# Reading a Two-Helix Binder Against a Redoxin Domain

The target is a redoxin domain-containing protein from Cellulomonadaceae: MIALGQRAPLVRLTDTRGTPADVGAPGGPALVVFLPAAFTPVCSGELAGLRRVLPRVREAGAEVLAVACDSMFALRTWAEQEGLGEEPGLRVLSDFWPHGAASRAYEAFAAAAGTSTRASYLLDGDAVVRWSTRTAPGVARDLDEHADAVERLLVHGTGER

The binder is a 65-residue minibinder, and the starting design reads: NEEEEEEKKERIEALLEGLERMSRNLEELKEIVEKNNSPKAKKDLEELEKQYEEIKKEFFKELKQ

Folding the sequences together gives this model.
Amino acid sequence: MIALGQRAPLVRLTDTRGTPADVGAPGGPALVVFLPAAFTPVCSGELAGLRRVLPRVREAGAEVLAVACDSMFALRTWAEQEGLGEEPGLRVLSDFWPHGAASRAYEAFAAAAGTSTRASYLLDGDAVVRWSTRTAPGVARDLDEHADAVERLLVHGTGER
Amino acid sequence: NEEEEEEKKERIEALLEGLERMSRNLEELKEIVEKNNSPKAKKDLEELEKQYEEIKKEFFKELKQ
Repeated sequence: MIALGQRAPLVRLTDTRGTPADVGAPGGPALVVFLPAAFTPVCSGELAGLRRVLPRVREAGAEVLAVACDSMFALRTWAEQEGLGEEPGLRVLSDFWPHGAASRAYEAFAAAAGTSTRASYLLDGDAVVRWSTRTAPGVARDLDEHADAVERLLVHGTGER
Repeated sequence: NEEEEEEKKERIEALLEGLERMSRNLEELKEIVEKNNSPKAKKDLEELEKQYEEIKKEFFKELKQ
């Protein structure tokens, strides 16, 4: 995984509507969540978890970028099936072509599976890695932990301590 | 040279991984279209099928070089 304090790679992907989206761009904090595969119970549960914590993440000033190696067309159908409409601050991005380009750049590609690993990164406004986590295949991430990390970034980033 | 052969092998492997991912995506979308006859899912399936054929052509082109 990319080390804490390092500048994250800048990769342009496409969201489920075909709109370009940058991962690792300077701006505001971003929670980058790699998903191994659409249409699987663990990833669907994690997407639901991200939607559940999204209000906390947005209140803390961050956006959520969920990244999977599936085709944009498959991700669009999957997201709709899971009940994800237009959710401000949460975008599902296709890392399909070149296959796994963003996943590989973020050291979040499982070559044996040909998909992303379950890696998450919290990037600050300068795209510097401030927190990360990874779980084993088949092990869901704790999305409350993700929201906690975002909230901690804002407290320490404001200098109020 | 050996660097060029290794780069070609990597491209072929990436194409194969992409085709495998697309094949699974095609299976999922076909089931959804059959199950609920969604016009949106059918359009996505048609686009995915087109994308699959394009990548498959690129894969075989790399194998022939």

The binder lays two helices on the target, helix 1 carrying residues such as Leu15 and Leu29, and helix 2 residues such as Asp44 and Ile55. They meet a surface rich in aromatics (the target's Phe39, Phe73, Phe96 and Trp97) and dotted with charge (its Asp70, Arg76, Glu80 and Arg104). Structures and binding effects here are all computed, and however plausible, none has been measured.

Each trial swaps one or more binder residues in the reference, the best design so far. Swaps are carried forward only when the result is predicted to beat it.

## Trial 1: positions 18, 28 and 29

Take asparagine in place of Gly18, methionine in place of Glu28 and phenylalanine in place of Leu29, all on helix 1. Gly18 only grazes the target's Phe96 and His99, Glu28 lies on its Phe39, and Leu29 sits against its Phe39, Ala74 and Thr77. How is predicted binding affected by the three together?

Negatively, and by a large margin. The model finds no reliable placement for the variant, so its new contacts can't be read. One possible reason is that the bulkier phenylalanine fits poorly where leucine sat, but the trio hides which swap matters.

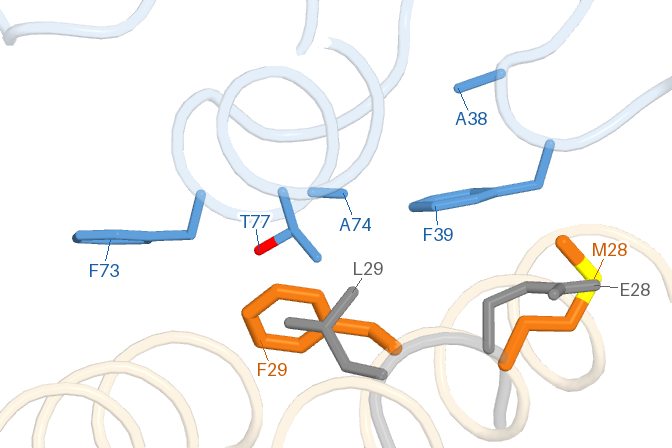
Methionine in place of Glu28 and phenylalanine in place of Leu29, with the old side chains in gray, the new in orange and the target's Ala38, Phe39, Phe73, Ala74 and Thr77 in blue. In every panel, a dashed line is a polar contact in that particular model; only those that persist from model to model count as bonds in the text.

## Trial 2: positions 21, 29 and 55

Now alanine replaces Arg21, methionine replaces Leu29 and alanine replaces Ile55. Arg21 forms a salt bridge with the target's Asp70 and leans on its His99; Leu29 covers Phe39, Ala74 and Thr77; Ile55, on helix 2, rests on Trp97. Is this variant a predicted gain, loss or neutral?

Loss, and a large one. Again the docked position is too uncertain to interpret. Two of the swaps trim large side chains to alanine, which probably gives up contact, though their shares can't be separated.

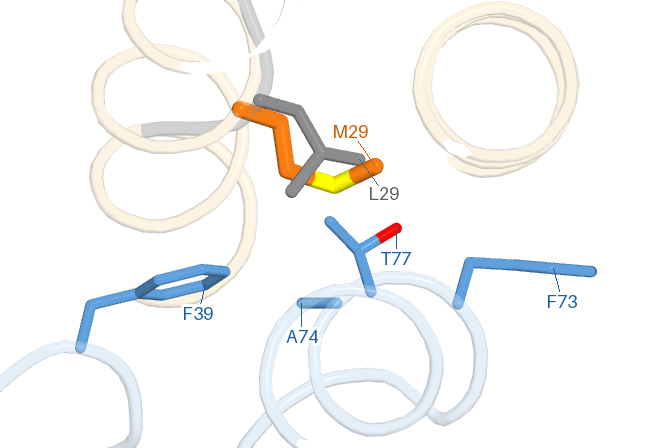
Methionine in place of Leu29, near the target's Phe39, Phe73, Ala74 and Thr77.

## Trial 3: positions 17, 18 and 40

Here lysine stands in place of Glu17, aspartate in place of Gly18 and glutamine in place of Lys40. Glu17 pairs with the target's Arg104 and touches His99 and Phe109, Gly18 makes only slight contact, and Lys40 forms a salt bridge with the target's Glu80. Is predicted binding impaired?

Yes, severely, and no dependable pose remains. Lysine at 17 would bring positive charge towards positive Arg104, a likely contributor, but not one this trio isolates.

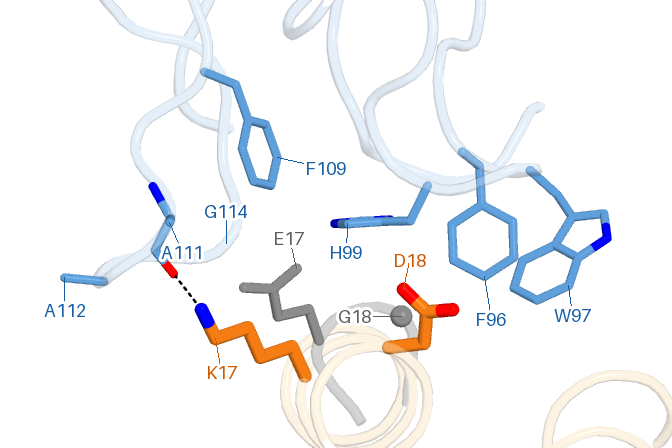
Lysine in place of Glu17 and aspartate in place of Gly18, near the target's Phe96, Trp97, His99, Phe109 and Arg104's neighbours Ala111, Ala112 and Gly114.

## Trial 4: position 21

A single swap: isoleucine in place of Arg21, which holds the salt bridge to the target's Asp70 and rests on His99. Would this variant be expected to bind less well than the reference?

No, it is predicted to bind better, and it becomes the reference. Ile21 gives up the salt bridge but packs against the target's Cys69, Asp70, His99 and Thr115, while the binder's Asn25 loses its packing on Asp70. The wider nonpolar contact may outweigh the lost charge pair.

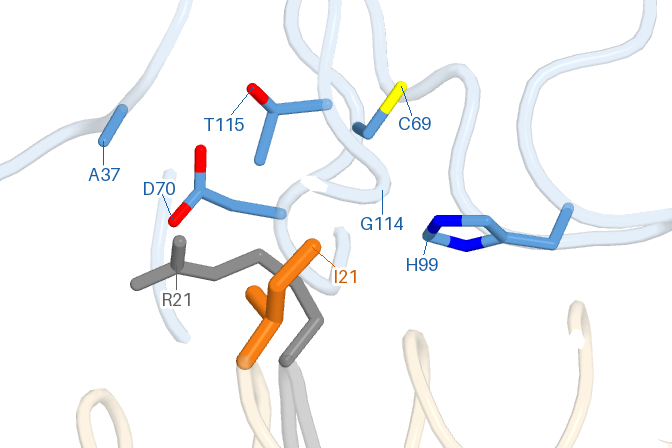
Isoleucine in place of Arg21, near the target's Ala37, Cys69, Asp70, His99, Gly114 and Thr115.

## Trial 5: positions 29, 44 and 47

Methionine replaces Leu29, tyrosine replaces Asp44 and valine replaces Glu47. Leu29 still covers the target's Phe39, Ala74 and Thr77. Asp44 pairs with Arg76, hydrogen-bonds to Thr77 and touches Phe73, which Glu47 also packs against. Better binder, worse binder or equivalent, by prediction?

Worse binder, by far, with no trustworthy pose. Tyrosine removes the negative charge facing Arg76, which may hurt, but the three swaps can't be told apart.

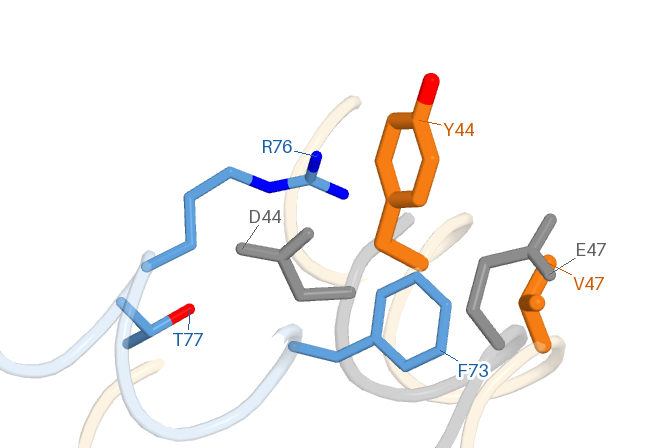
Tyrosine in place of Asp44 and valine in place of Glu47, laid onto the earlier design's pose, near the target's Phe73, Arg76 and Thr77.

## Trial 6: positions 18, 51 and 55

Methionine takes the place of Gly18, asparagine of Gln51 and valine of Ile55. Gly18 and Ile55 now make only slight contact with the target, while Gln51 hydrogen-bonds to its Ser71 and packs on Phe73 and Phe96. What happens to predicted affinity?

It falls sharply, and the model can't settle on a placement. Asparagine is shorter than glutamine and may not reach the same partners, though methionine's added bulk at 18 is an equally open suspect.

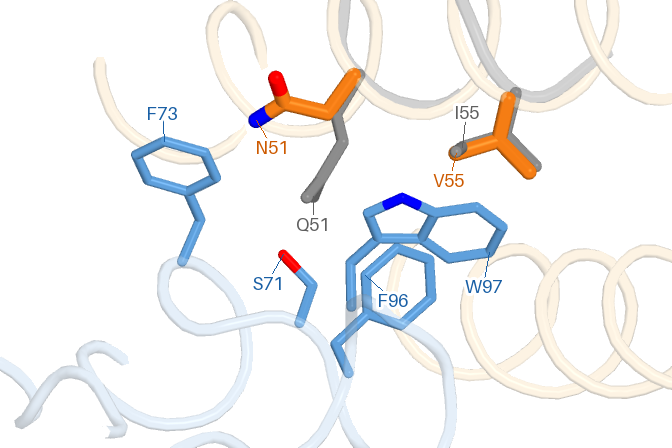
Asparagine in place of Gln51 and valine in place of Ile55, laid onto the earlier design's pose, near the target's Ser71, Phe73, Phe96 and Trp97.

## Trial 7: position 44

Asparagine alone replaces Asp44, the residue that pairs with the target's Arg76, hydrogen-bonds to Thr77 and packs on Phe73. How is predicted binding affected?

It isn't, really; the reference stays. Asn44 loses the salt bridge and the packing but hydrogen-bonds to both Arg76 and Thr77. Those polar contacts seem enough to make up for the missing charge.

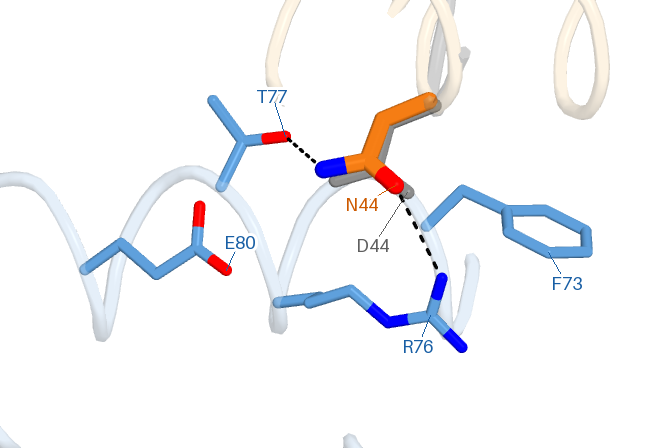
Asparagine in place of Asp44, near the target's Phe73, Arg76, Thr77 and Glu80.

## Trial 8: positions 25, 44 and 48

Glycine stands in place of Asn25, serine in place of Asp44 and isoleucine in place of Leu48. Asn25 hydrogen-bonds to the target's Asp70 and to the backbone of Ser71, Asp44 holds Arg76 and Thr77, and Leu48 merely brushes Ser71 and Phe73. Predicted gain, loss or neutral?

Loss, a heavy one, and the pose is no longer credible. Glycine has no side chain to make Asn25's hydrogen bonds, a plausible cause, but the trio leaves it unproven.

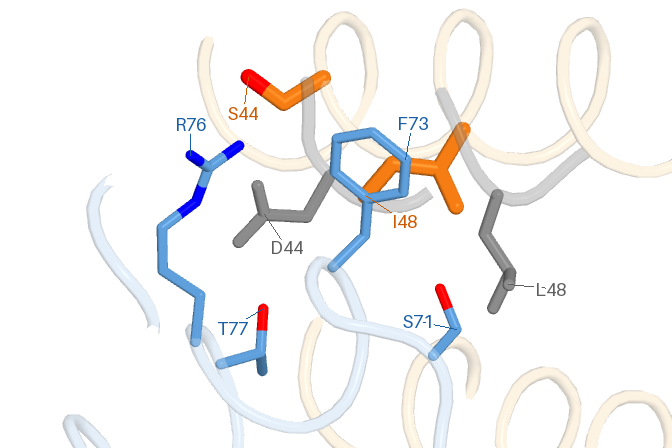
Serine in place of Asp44 and isoleucine in place of Leu48, laid onto the earlier design's pose, near the target's Ser71, Phe73, Arg76 and Thr77.

## Trial 9: positions 15, 22 and 40

Arginine replaces Leu15, phenylalanine replaces Met22 and arginine replaces Lys40. Leu15 packs on the target's Trp97, Met22 on its Phe96, and Lys40 now only skims Glu80. Is predicted binding impaired by this set?

Yes, badly, with no confident placement to examine. Arginine at 15 puts charge where a nonpolar side chain met an aromatic one, which may be costly; the swap at 40 at least keeps its positive charge.

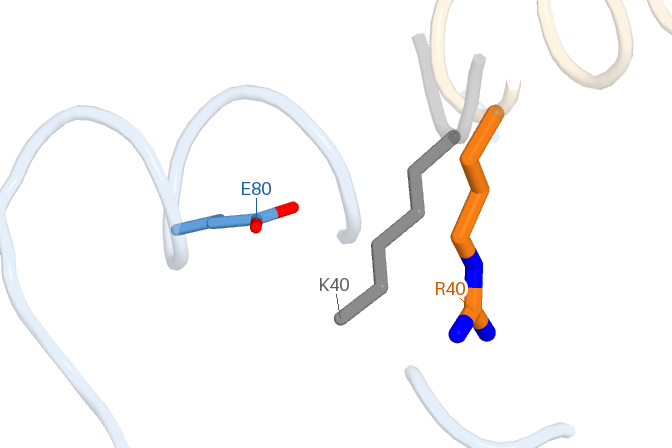
Arginine in place of Lys40, laid onto the earlier design's pose, near the target's Glu80.

## Trial 10: positions 18, 29 and 44

Alanine takes the place of Gly18, valine of Leu29 and asparagine of Asp44. Gly18 grazes the target's Phe96 and His99, Leu29 covers Phe39, Ala74 and Thr77, and Asp44 pairs with Arg76. Would this variant be expected to bind less well?

No, better, by prediction, and all three swaps join the reference. Ala18 packs on Phe96 and Trp97, Val29 keeps Ala74 and Thr77 but not Phe39, and Asn44 holds Arg76 and Thr77. Since asparagine at 44 was neutral alone, the gain probably owes more to 18, 29 or both.

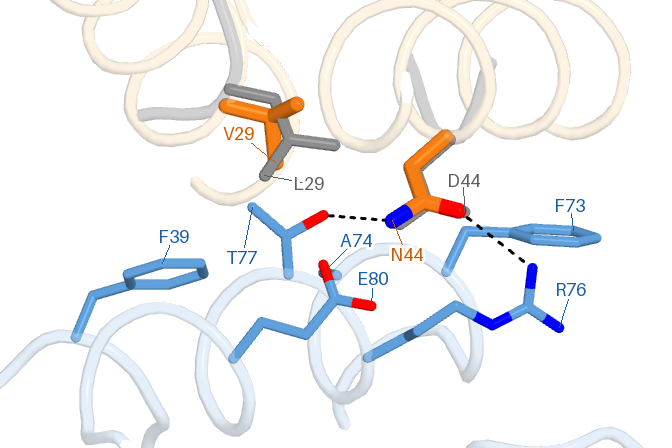
Valine in place of Leu29 and asparagine in place of Asp44, near the target's Phe39, Phe73, Ala74, Arg76, Thr77 and Glu80.

## Trial 11: position 18

Glutamate alone replaces Ala18, which packs on the target's Phe96 and Trp97. Better binder, worse binder or equivalent, by prediction?

Worse binder, by a wide margin. Glu18 keeps Phe96 but loses Trp97. Nearby, Leu15 also drops Trp97, and Ile21 drops Cys69 and Asp70; the binder's Leu48 gains Phe73. A larger, charged side chain seems ill suited to this aromatic patch.

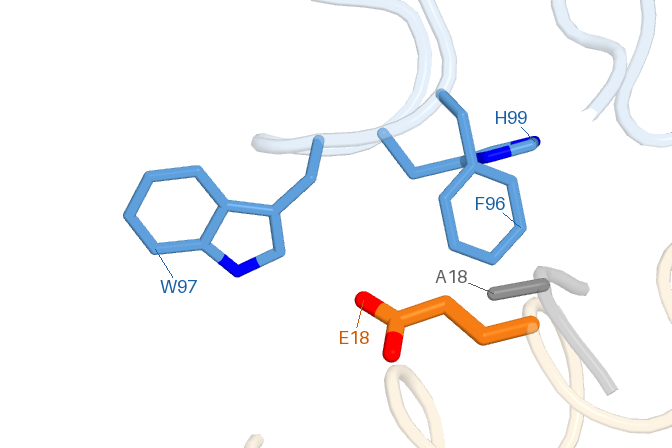
Glutamate in place of Ala18, near the target's Phe96, Trp97 and His99.

## Trial 12: position 39

Glutamate replaces Pro39, at the start of helix 2, where proline has no steady contact with the target. What happens to predicted affinity?

It holds steady, and the reference is unchanged. Glu39 makes no steady contact either, which likely explains the indifference.

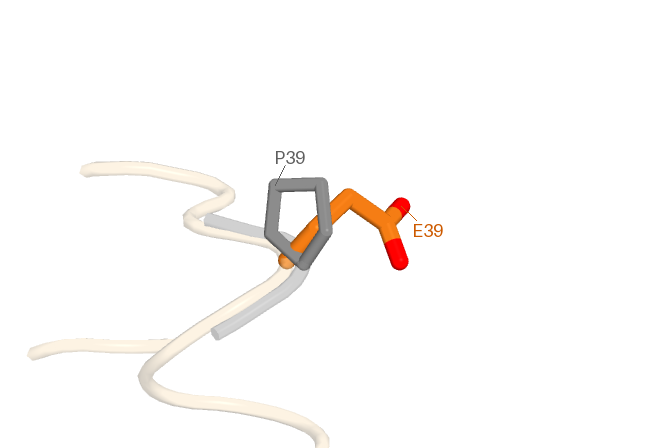
Glutamate in place of Pro39, with no target residue close enough to be drawn.

## Trial 13: positions 15, 28 and 51

Asparagine stands in place of Leu15, glutamine in place of Glu28 and glutamate in place of Gln51. These residues meet, in turn, the target's Trp97, its Phe39, and its Ser71, Phe73 and Phe96. How is predicted binding affected?

Negatively, to a plain degree. Asn15 and Gln28 keep their contacts, while Glu51 keeps Ser71 and Phe96 but loses Phe73. Ile21 also lets go of Cys69 and Asp70, and Met22 gains Ser71. Polar asparagine against Trp97 may be part of the cost, but this set can't confirm it.

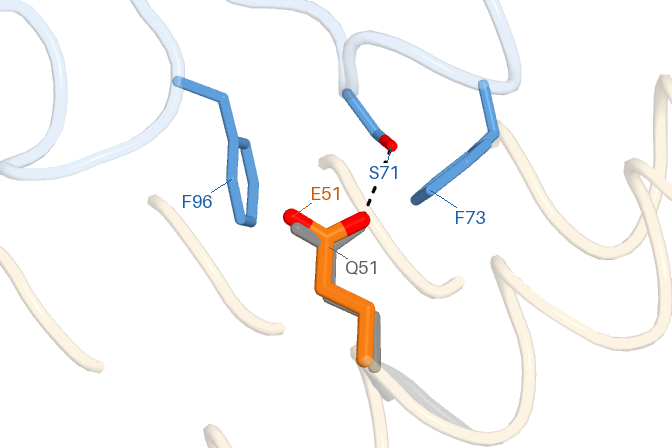
Glutamate in place of Gln51, near the target's Ser71, Phe73 and Phe96.

## Trial 14: positions 18, 41 and 47

Isoleucine replaces Ala18, phenylalanine replaces Ala41 and isoleucine replaces Glu47. Ala18 packs on the target's Phe96 and Trp97, Ala41 has no steady contact, and Glu47 packs on Phe73. Predicted gain, loss or neutral?

Loss, and a large one, although all three new side chains touch the target: Ile18 adds His99, Phe41 reaches Thr77 and Glu80, and Ile47 keeps Phe73. Val29 gains Phe39 and Lys40 pairs with Glu80, but Leu15 loses Trp97 and Glu17 loses both His99 and its salt bridge with Arg104. That lost charge pair may matter; the contacts alone don't settle it.

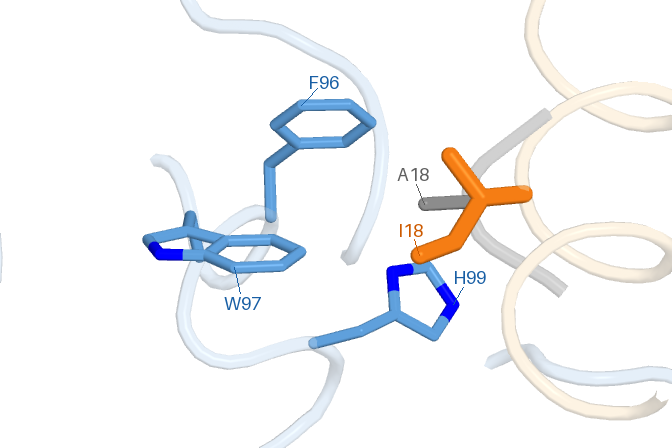
Isoleucine in place of Ala18, near the target's Phe96, Trp97 and His99.

## Trial 15: positions 14, 44 and 47

Glycine takes the place of Ala14, arginine of Asn44 and serine of Glu47. Ala14 scarcely meets the target's Trp97 and His99, Asn44 hydrogen-bonds to Arg76 and Thr77, and Glu47 packs on Phe73. Is predicted binding impaired?

Yes, heavily, and the pose can't be trusted. Arginine at 44 would set like charge near the target's Arg76, a reasonable suspect among three.

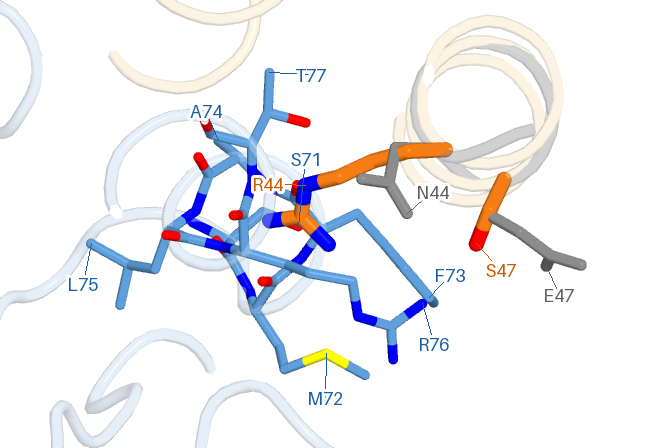
Arginine in place of Asn44 and serine in place of Glu47, laid onto the earlier design's pose, near the target's Ser71, Met72, Phe73, Ala74, Leu75, Arg76 and Thr77.

## Trial 16: positions 17, 32 and 48

Aspartate replaces Glu17, valine replaces Ile32 and isoleucine replaces Leu48. Glu17 pairs with the target's Arg104 and packs on His99, Phe109 and Gly114; Ile32 touches Phe39, Thr77 and Gln81; Leu48 only brushes Ser71 and Phe73. Would this variant be expected to bind less well?

No, it is predicted to bind better, and the trio enters the reference. Asp17 keeps the salt bridge but loses Phe109, Val32 keeps only Thr77, and Ile48 packs on Phe73 and Ala74. Val29 gains Phe39 and Asn44 gains Phe73, while Gln51 loses Phe96. The added nonpolar contact around Phe73 may help, but no swap is isolated.

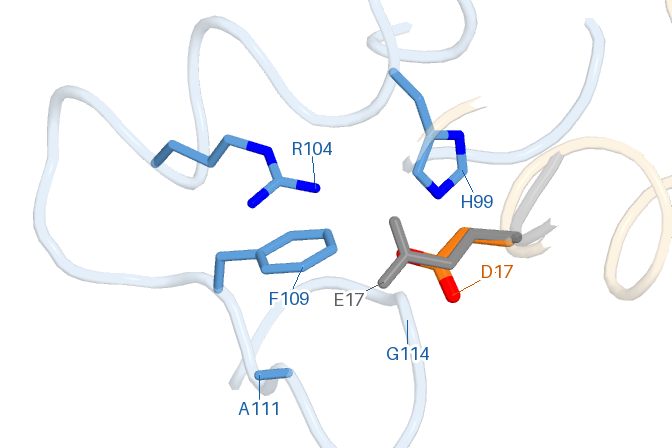
Aspartate in place of Glu17, near the target's His99, Arg104, Phe109, Ala111 and Gly114.

## Trial 17: position 15

Asparagine alone replaces Leu15, which packs on the target's Trp97. Better binder, worse binder or equivalent, by prediction?

Worse binder, plainly. Asn15 hardly meets Trp97, and Ile21 loses Cys69. A polar side chain probably suits this aromatic neighbour less well than leucine.

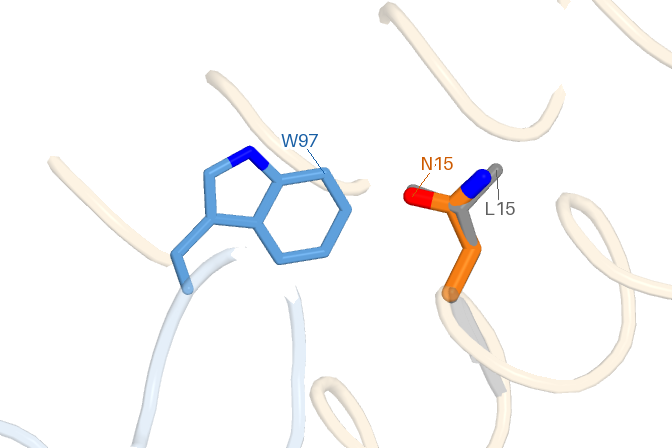
Asparagine in place of Leu15, near the target's Trp97.

## Trial 18: positions 15, 21 and 51

Lysine stands in place of Leu15, valine in place of Ile21 and arginine in place of Gln51. Leu15 packs on the target's Trp97, Ile21 on Cys69, Asp70 and Phe96, and Gln51 hydrogen-bonds to Ser71 and packs on Phe73. What happens to predicted affinity?

It falls a long way, and no reliable pose survives. Charge at 15 in place of a nonpolar side chain is a likely burden, though the other two swaps may share the blame.

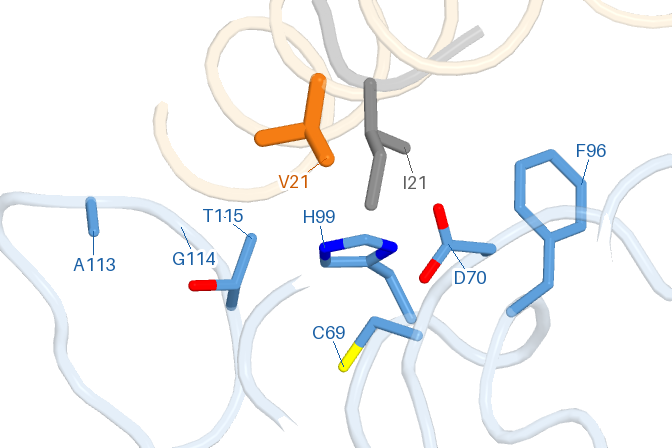
Valine in place of Ile21, laid onto the earlier design's pose, near the target's Cys69, Asp70, Phe96, His99, Ala113, Gly114 and Thr115.

## What this target wants from a binder

The overall best is the variant from Trial 16, predicted to bind far better than the starting design: NEEEEEEKKERIEALLDALEIMSRNLEEVKEVVEKNNSPKAKKNLEEIEKQYEEIKKEFFKELKQ

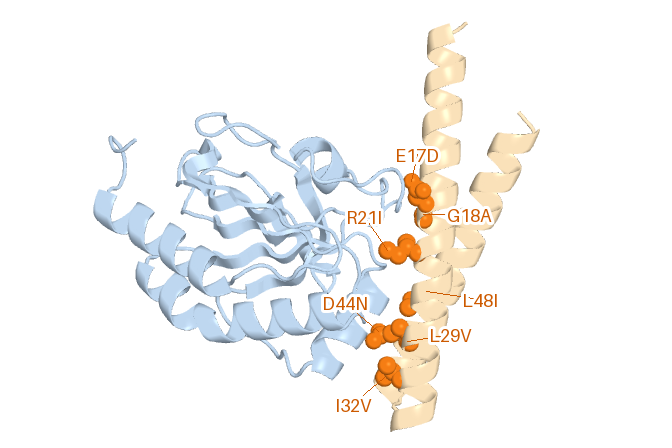
The whole final complex, with the target in pale blue, the binder in pale orange and the side chains that differ from the start as orange spheres.

The predictions favor a nonpolar strip on helix 1. Position 15 wants leucine against the target's Trp97: asparagine alone is predicted to weaken binding, and lysine and arginine appear only in losing sets. Position 18 favors a small nonpolar residue, alanine, beside Phe96 and Trp97; glutamate alone does badly, and larger or polar residues fare no better in company. Position 21 favors isoleucine over arginine. Valine sits in winning sets at 29 and 32, near Thr77, though never tested alone.

Polar partners matter too. An acid at 17 can pair with Arg104, so lysine there looks unwise. Asn25 serves Asp70 and Ser71, and its one replacement, glycine, came in a losing set. At 44, aspartate and asparagine look interchangeable opposite Arg76 and Thr77, while arginine, tyrosine and serine remain doubtful. Gln51, bonded to Ser71 and packed on Phe73, was never bettered, and neither was Glu47, which also packs on Phe73.

Some lessons stay open. Isoleucine at 48 appears in both a winning and a losing set, so its own worth is unknown. Position 39, away from the target, seems free to vary. Above all, the predictions favor avoiding charge or excess bulk by Phe96 and Trp97, and they warn that more contacts don't guarantee better predicted binding.